A glutamate on a strand near the end of the chain is the landmark of this site, where several parts of a nanobody's CDR3 loop meet it. The target is an antirepressor protein C-terminal domain-containing protein from Bacillota, possibly just one domain of it. All structures and binding outcomes here come from computation, and none has been measured.

Target sequence: MNDVLNVTATQIDDMKHCIGFAIQRVKRGKYKAYRNRYIASDDNRGWDDLVSKGLARKQSFKNGSGENPQLYYLSEEGFRFLGGLLEVKITEMD

Starting nanobody: QVQLVESGGGLVQAGGSLRLSCAASGSIFSDNFVGWYRQAPGKQRELVAAILEGGKIEYADSVKGRFTLSRDNAKNTVYLQMNSLKPEDTAVYYCNVIKVREYWGQGTQVTVSS

Structure prediction before any mutation:
Amino acid sequence: MNDVLNVTATQIDDMKHCIGFAIQRVKRGKYKAYRNRYIASDDNRGWDDLVSKGLARKQSFKNGSGENPQLYYLSEEGFRFLGGLLEVKITEMD
Amino acid sequence: QVQLVESGGGLVQAGGSLRLSCAASGSIFSDNFVGWYRQAPGKQRELVAAILEGGKIEYADSVKGRFTLSRDNAKNTVYLQMNSLKPEDTAVYYCNVIKVREYWGQGTQVTVSS
């Protein structure tokens, strides 16, 4: 069985936005990420799917205040997966 | 590398107050997710208070009105002011920052006696 994970174009765009990816900031095949966050006002199906696949992580408030903010961010495997798709090495900006 | 160090925990009677501090070795708090978590014995770690993107501060319902999260960027420190403490607040409290990597402190014990 192949280890390739299926994600949608929307999910890829969300992962790129999460880390601030812009092609003009790629230098010598490397992208230095300055952020790793996506704030949702509630559970997000696309991001929850990424979490179930091990590509993202989730931090939630355990209350029902009418807003249920969710913090999503890429896991290390998520960085490798996205980096593979974009053909760049993703590292943390110093 | 950024290091986070929590302090200010201790033993306090119910109804009392404590102020937790999380000092960072570098300027990491101003634009990043910052969270205070707690973990009681036998329970999962839970988010207590956080500064989200844009500076919005959120609290768990169980602490809303009693706890106040604040940030002092000049000192590279965030604070959790805990008032009207209850035995149910007993836990190890952790500071967390997500820049790109996750950074966690070692934790500080808060014990609230009846």

Numbering runs sequentially along each chain, without an antibody scheme. That glutamate is the target's Glu92. Every replacement is made in the nanobody, and each variant is compared with the parent, the best design so far.

What does E58M do in CDR2, where Glu58 only grazes the target's Phe61? Predicted binding stays about the same. Methionine rests against the target's Phe61 and Pro69, but this extra nonpolar contact brings no evident benefit, so the parent stays.

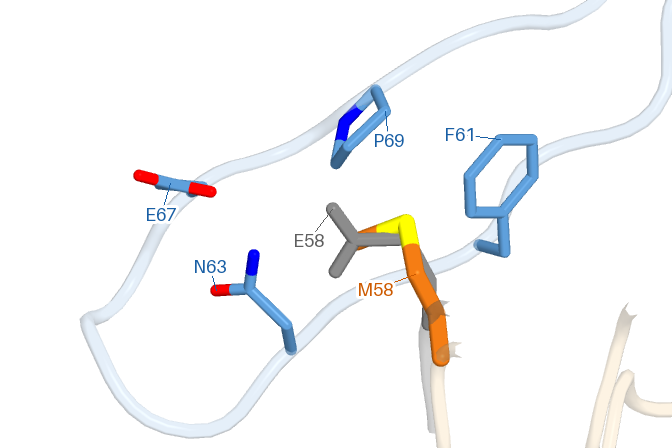
E58M beside the target's Phe61, Asn63, Glu67 and Pro69, with the old side chain gray, the new one orange and target residues blue. The close-ups each come from a single predicted structure, whose polar contacts are dashed; the text counts only contacts that most of the models share.

How does Y103L fare, given that Tyr103 in CDR3 hydrogen-bonds to the target's Glu92? It is predicted to leave binding essentially unchanged and is not kept. Leucine makes no lasting contact with the target, which suggests that the tyrosine's hydrogen bond is dispensable.

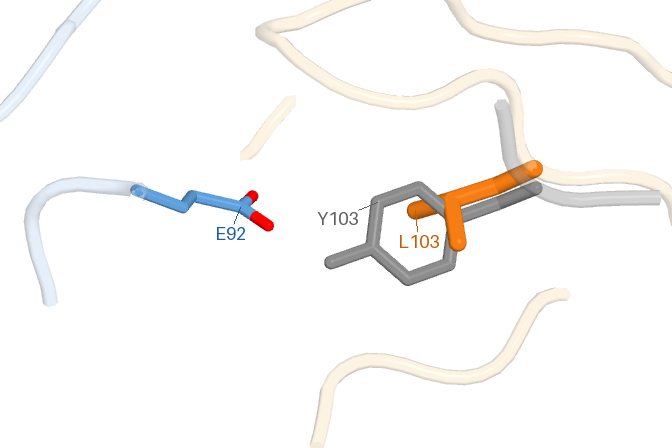
Y103L beside the target's Glu92.

What about E58K/I98P, which replaces the lightly touching Glu58 and the CDR3 isoleucine lying against the target's Tyr73? The pair is predicted to destabilize the complex severely, and no reliable binding arrangement emerges. Proline restricts the backbone and may distort CDR3, but the charge reversal at position 58 could also contribute.

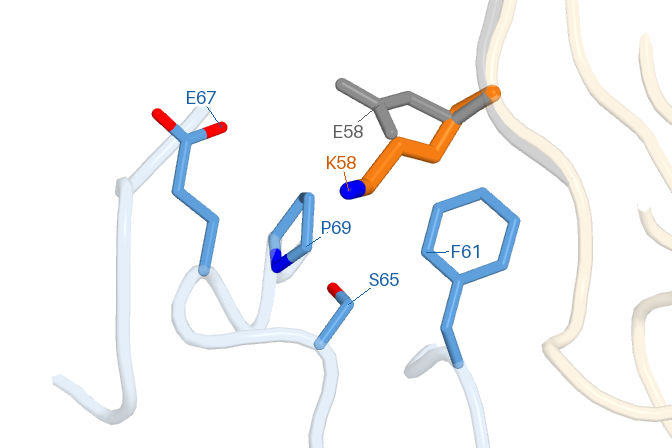
E58K, with the variant laid onto the parent's pose, near the target's Phe61, Ser65, Glu67 and Pro69.

And Y103F, which keeps the ring of Tyr103 and removes the hydroxyl that bonds to the target's Glu92? This is predicted to weaken binding greatly, leaving the nanobody's placement uncertain. The missing hydrogen bond is an inadequate explanation, since leucine lacked it too and was tolerated. The cause remains unclear.

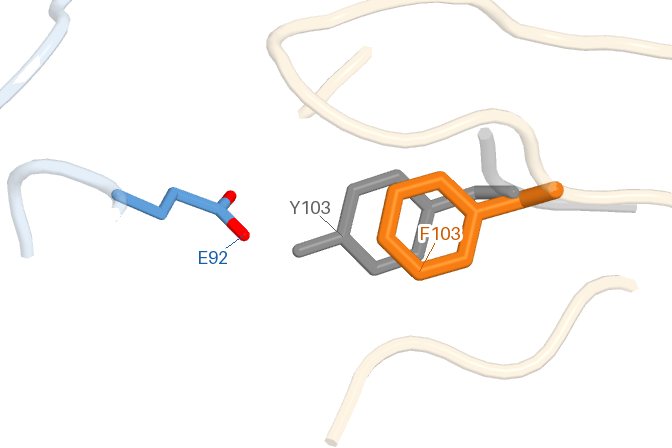
Y103F beside the target's Glu92.

What follows from A50G/K99R? Ala50 in CDR2 lies against the target's Phe61, while Lys99 in CDR3 rests on the target's Glu92 and hydrogen-bonds to the backbones of Asn36 and Met93. Together the replacements are predicted to strengthen binding greatly, and this variant becomes the parent.

Arginine keeps the lysine's contacts and adds a salt bridge to Glu92, while glycine scarcely reaches Phe61. In CDR1, Phe29 now meets the target's Met93, and Asp31 meets its Tyr34 and Arg35. The gain could come from the new charge pair, from closer seating allowed by glycine, or from both.

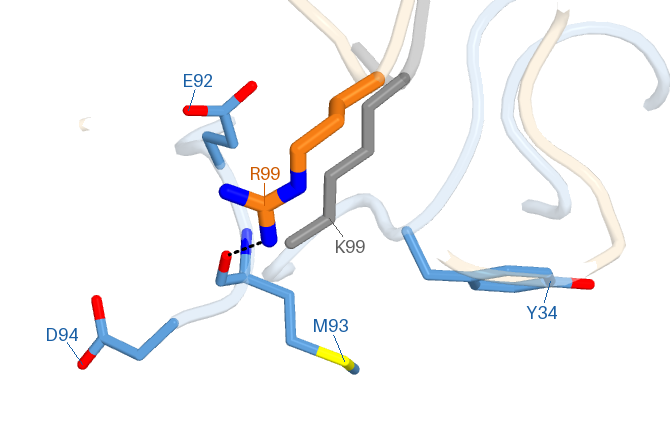
K99R among the target's Tyr34, Glu92, Met93 and Asp94.

What happens with V100L? Val100 in CDR3 nestles against the target's Ala33, Phe79 and Glu92, with backbone hydrogen bonds to Asn36 and Glu92. The replacement is predicted to stabilize the complex and is carried forward. Leucine preserves those interactions and also reaches the target's Ile90, Thr91 and more of Asn36. Its longer side chain probably fills this largely nonpolar pocket better.

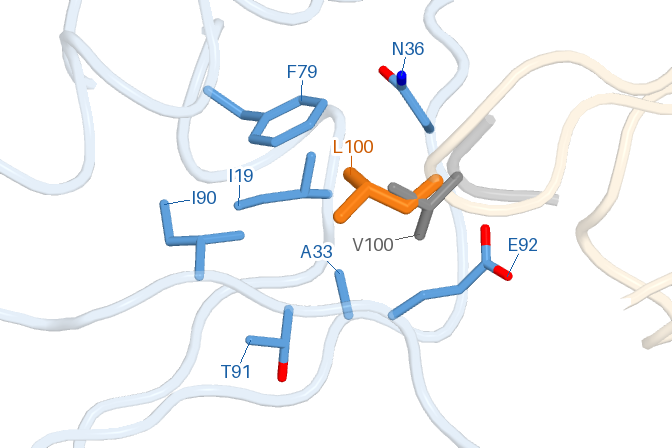
V100L among the target's Ile19, Ala33, Asn36, Phe79, Ile90, Thr91 and Glu92.

How does R99H/L100V compare, replacing the arginine paired with the target's Glu92 and the leucine in the pocket? A large weakening of binding is predicted. Histidine hydrogen-bonds to Glu92 but loses the salt bridge and the bond to the target's Met93, while valine falls short of Ile90 and Thr91. The shorter valine probably accounts for part of the loss, and histidine may add to it.

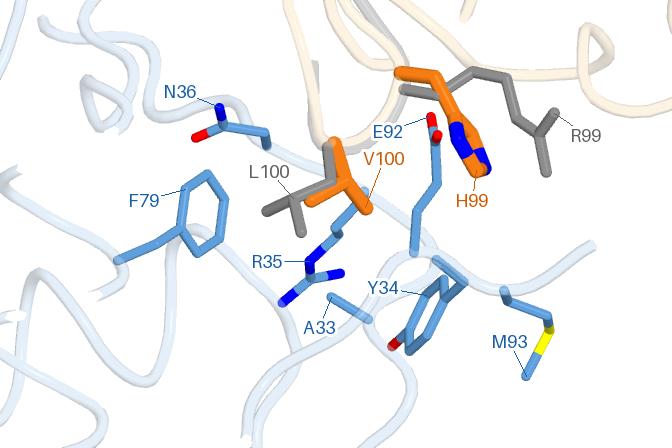
R99H/L100V near the target's Ala33, Tyr34, Arg35, Asn36, Phe79, Glu92 and Met93.

What comes of E58I, now that Glu58 rests on the target's Phe61? It is predicted to destabilize the complex sharply. Isoleucine still touches Phe61, yet in distant CDR3, Arg99 loses its salt bridge and Leu100 its packing against the target's Asn36. Local contacts do not explain this, and methionine's earlier tolerance argues against a simple need for negative charge.

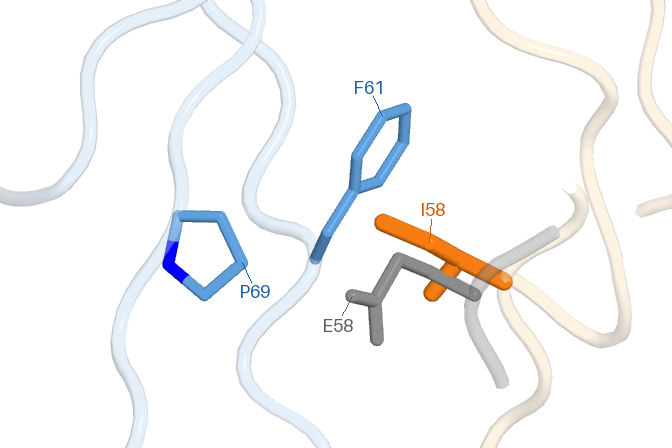
E58I beside the target's Phe61 and Pro69.

What do aromatic rings do in E58F/L100Y, replacing the glutamate on the target's Phe61 and the leucine in the pocket? They are predicted to weaken binding, so the parent stands. Phenylalanine spreads over the target's Phe61, Lys62 and Asn63. Tyrosine hydrogen-bonds to the backbone of the target's Ile90, but loses Ala33 and the backbone bond to Glu92, as does the nanobody's Arg101 in the case of that backbone bond. The ring may be too bulky for the pocket, though neither replacement is tested alone.

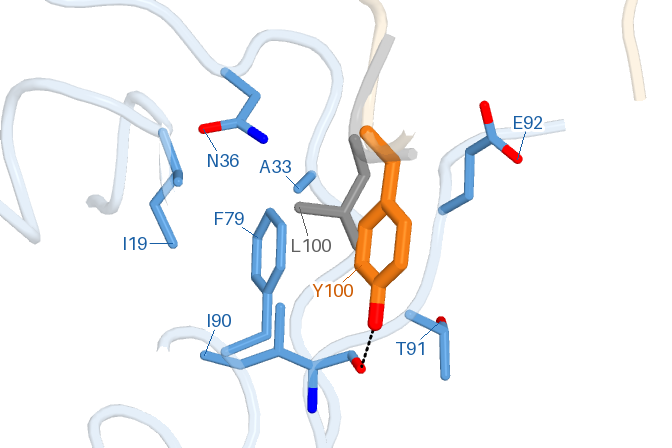
L100Y among the target's Ile19, Ala33, Asn36, Phe79, Ile90, Thr91 and Glu92.

Where does E53K/L100V lead, when Glu53 in CDR2 lies against the target's Arg37 and Ile39, and Leu100 occupies the pocket? The prediction is a strong destabilization of the complex. Lysine keeps only the Ile39 contact, and valine again misses the target's Ile90 and Thr91. Repulsion between lysine and Arg37 plausibly compounds the poorer filling of the pocket.

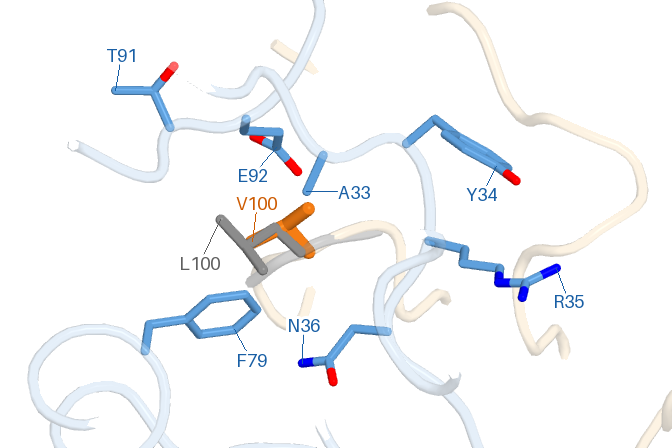
L100V among the target's Ala33, Tyr34, Arg35, Asn36, Phe79, Thr91 and Glu92.

What is the effect of I98L/R99K? Ile98 touches the target's Asn36 and Tyr73, and Arg99 holds its salt bridge to Glu92 and bonds to the Asn36 and Met93 backbones. This variant is predicted to strengthen binding and becomes the parent.

Leucine retains only Tyr73, and lysine keeps its packing on Glu92 and its bond to Met93. These thinner contacts do not explain the gain, although leucine's different branching might let the loop settle more comfortably. The arginine salt bridge is evidently not essential, which hints that Gly50 mattered in the earlier pair.

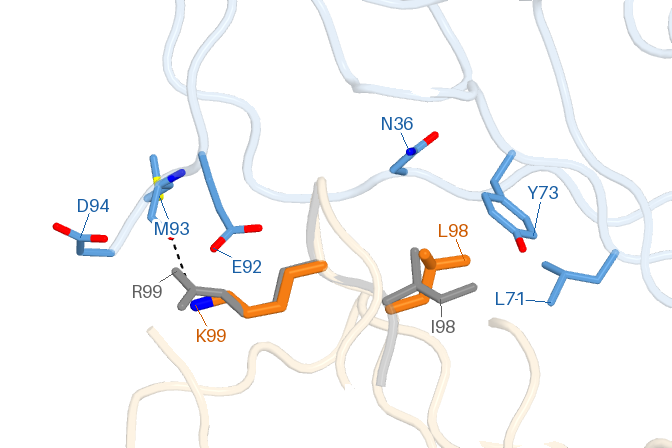
I98L/R99K near the target's Asn36, Leu71, Tyr73, Glu92, Met93 and Asp94.

How about Y59F/L100Y, which changes a CDR2 tyrosine brushing the target's Phe61 and Asn63, along with the pocket leucine? Binding is predicted to weaken substantially. Phenylalanine touches as lightly as its predecessor. Tyr100 again bonds to the target's Ile90 backbone and loses Ala33, while the nanobody's Arg101 loses a salt bridge to the target's Glu76. Crowding in the pocket would fit both Tyr100 variants, without ruling out a cost from Y59F.

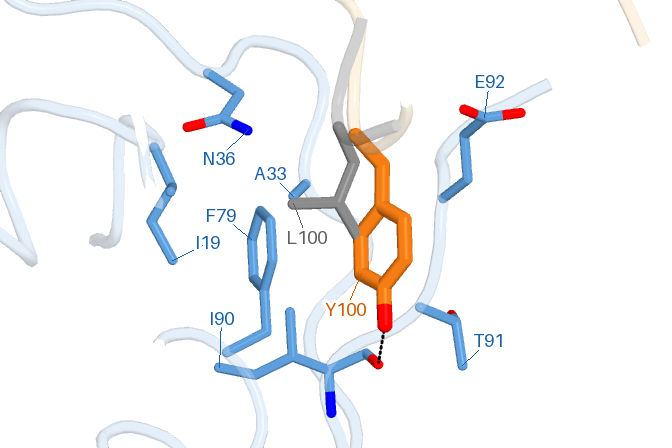
L100Y beside the target's Ile19, Ala33, Asn36, Phe79, Ile90, Thr91 and Glu92.

What does S27N/L98I bring, with Ser27 in CDR1 just reaching the target's Asp94 and Leu98 resting on its Tyr73? It is predicted to destabilize the complex markedly. Asparagine remains peripheral, and isoleucine regains contact with the target's Asn36. Lys99 gains a backbone bond to Asn36 as Leu100 loses its own, suggesting a shifted loop. That fits a preference for leucine at position 98, though S27N may share responsibility.

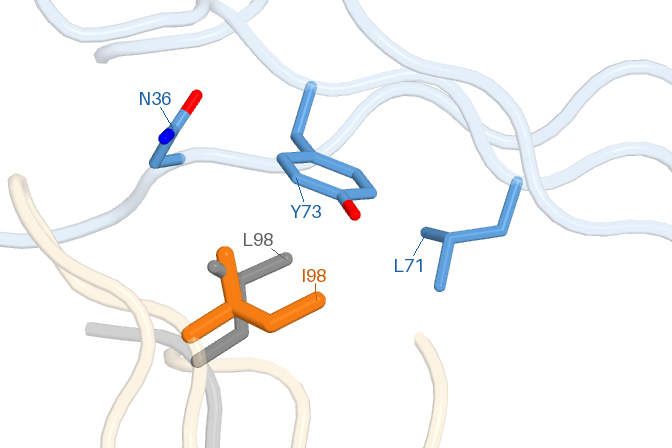
L98I beside the target's Asn36, Leu71 and Tyr73.

What about E58A/L98F, where Glu58 lies on the target's Phe61 and Pro69, and Leu98 on its Tyr73? Here a severe weakening of binding is predicted, with no dependable model of the complex. Phenylalanine may crowd the space beside Tyr73, or alanine may give up useful packing, and the variant cannot separate the two.

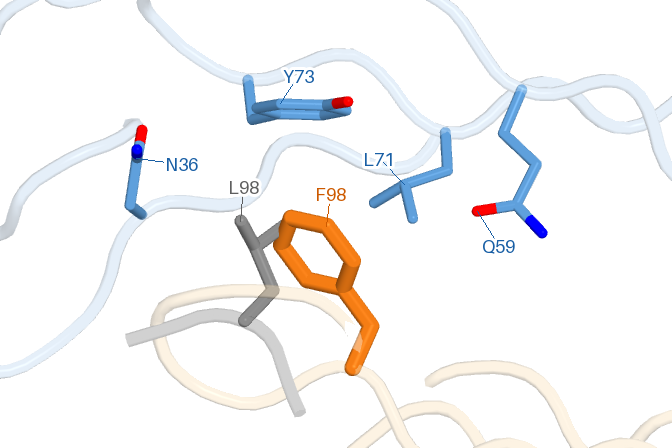
L98F near the target's Asn36, Gln59, Leu71 and Tyr73.

How much does E53G matter, when Glu53 touches the target's Ile39 and Arg37 and forms a salt bridge with the latter? The predicted stability of the complex hardly moves, and the parent is retained. Glycine makes only faint contact with Arg37, so the salt bridge apparently contributes little, perhaps because water competes for both charges.

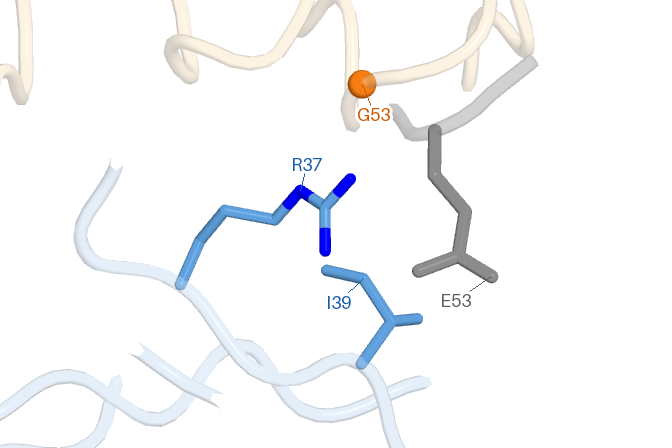
E53G beside the target's Arg37 and Ile39.

What results from F33L/Y59A, given that Phe33 in CDR1 sits on the target's Leu71 and Tyr59 skims its Phe61 and Asn63? The combination is predicted to weaken binding greatly. Leucine keeps Leu71 and adds the target's Arg37, while alanine only brushes Asn63. The nanobody's Phe29 and Asp31 both leave the target's Tyr34, and Phe29 also leaves Met93. Either lost ring may have helped hold the binding loops in position.

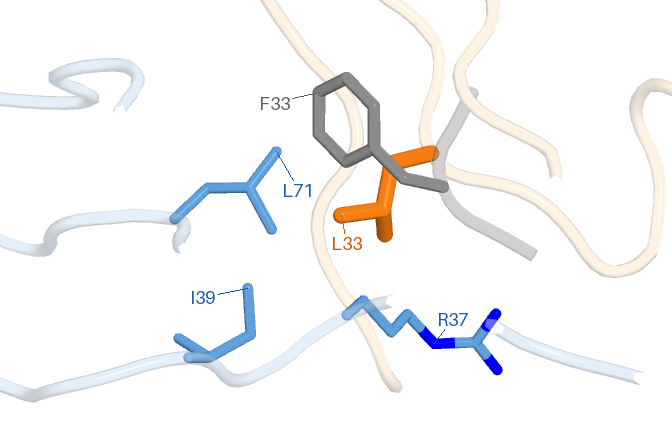
F33L beside the target's Arg37, Ile39 and Leu71.

The best design overall is the I98L/R99K variant. With position 99 back to lysine, it differs from the start by A50G/I98L/V100L and is predicted to bind much more strongly.

Final nanobody: QVQLVESGGGLVQAGGSLRLSCAASGSIFSDNFVGWYRQAPGKQRELVAGILEGGKIEYADSVKGRFTLSRDNAKNTVYLQMNSLKPEDTAVYYCNVLKLREYWGQGTQVTVSS

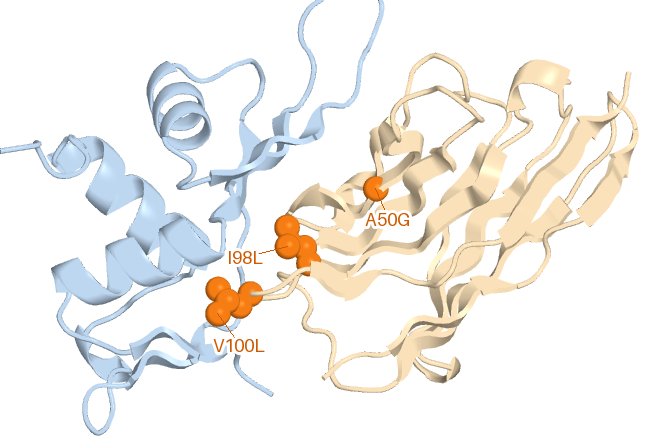
The whole final complex, with the target pale blue, the nanobody pale orange and side chains that differ from the start as orange spheres.

For this target, the predictions favor a CDR3 that holds Asn36 and Glu92 through backbone hydrogen bonds and places Leu100 in the pocket formed by the target's Ala33, Phe79, Ile90 and Thr91. Leucine also appears to suit position 98 against the target's Tyr73, with a long, positive side chain at 99 reaching its Glu92 and Met93. The favored design pairs Arg101 with the target's Glu76 and Glu102 with its Arg57, though neither position was varied. It keeps Gly50, lays Phe29 and Asp31 against the target's Tyr34, and rests Phe33 on its Leu71.

The predictions argue against isoleucine at nanobody position 58 and phenylalanine at 103, and prefer leucine to valine at 100. Less certainly, because these came in pairs, they discourage tyrosine at 100, proline or phenylalanine at 98, histidine at 99, lysine at 53 or 58, and removing the rings at 33 and 59. The polar contacts of Glu53 and Tyr103 appear optional, so a close fit in the pocket looks more valuable than added interactions around the edges.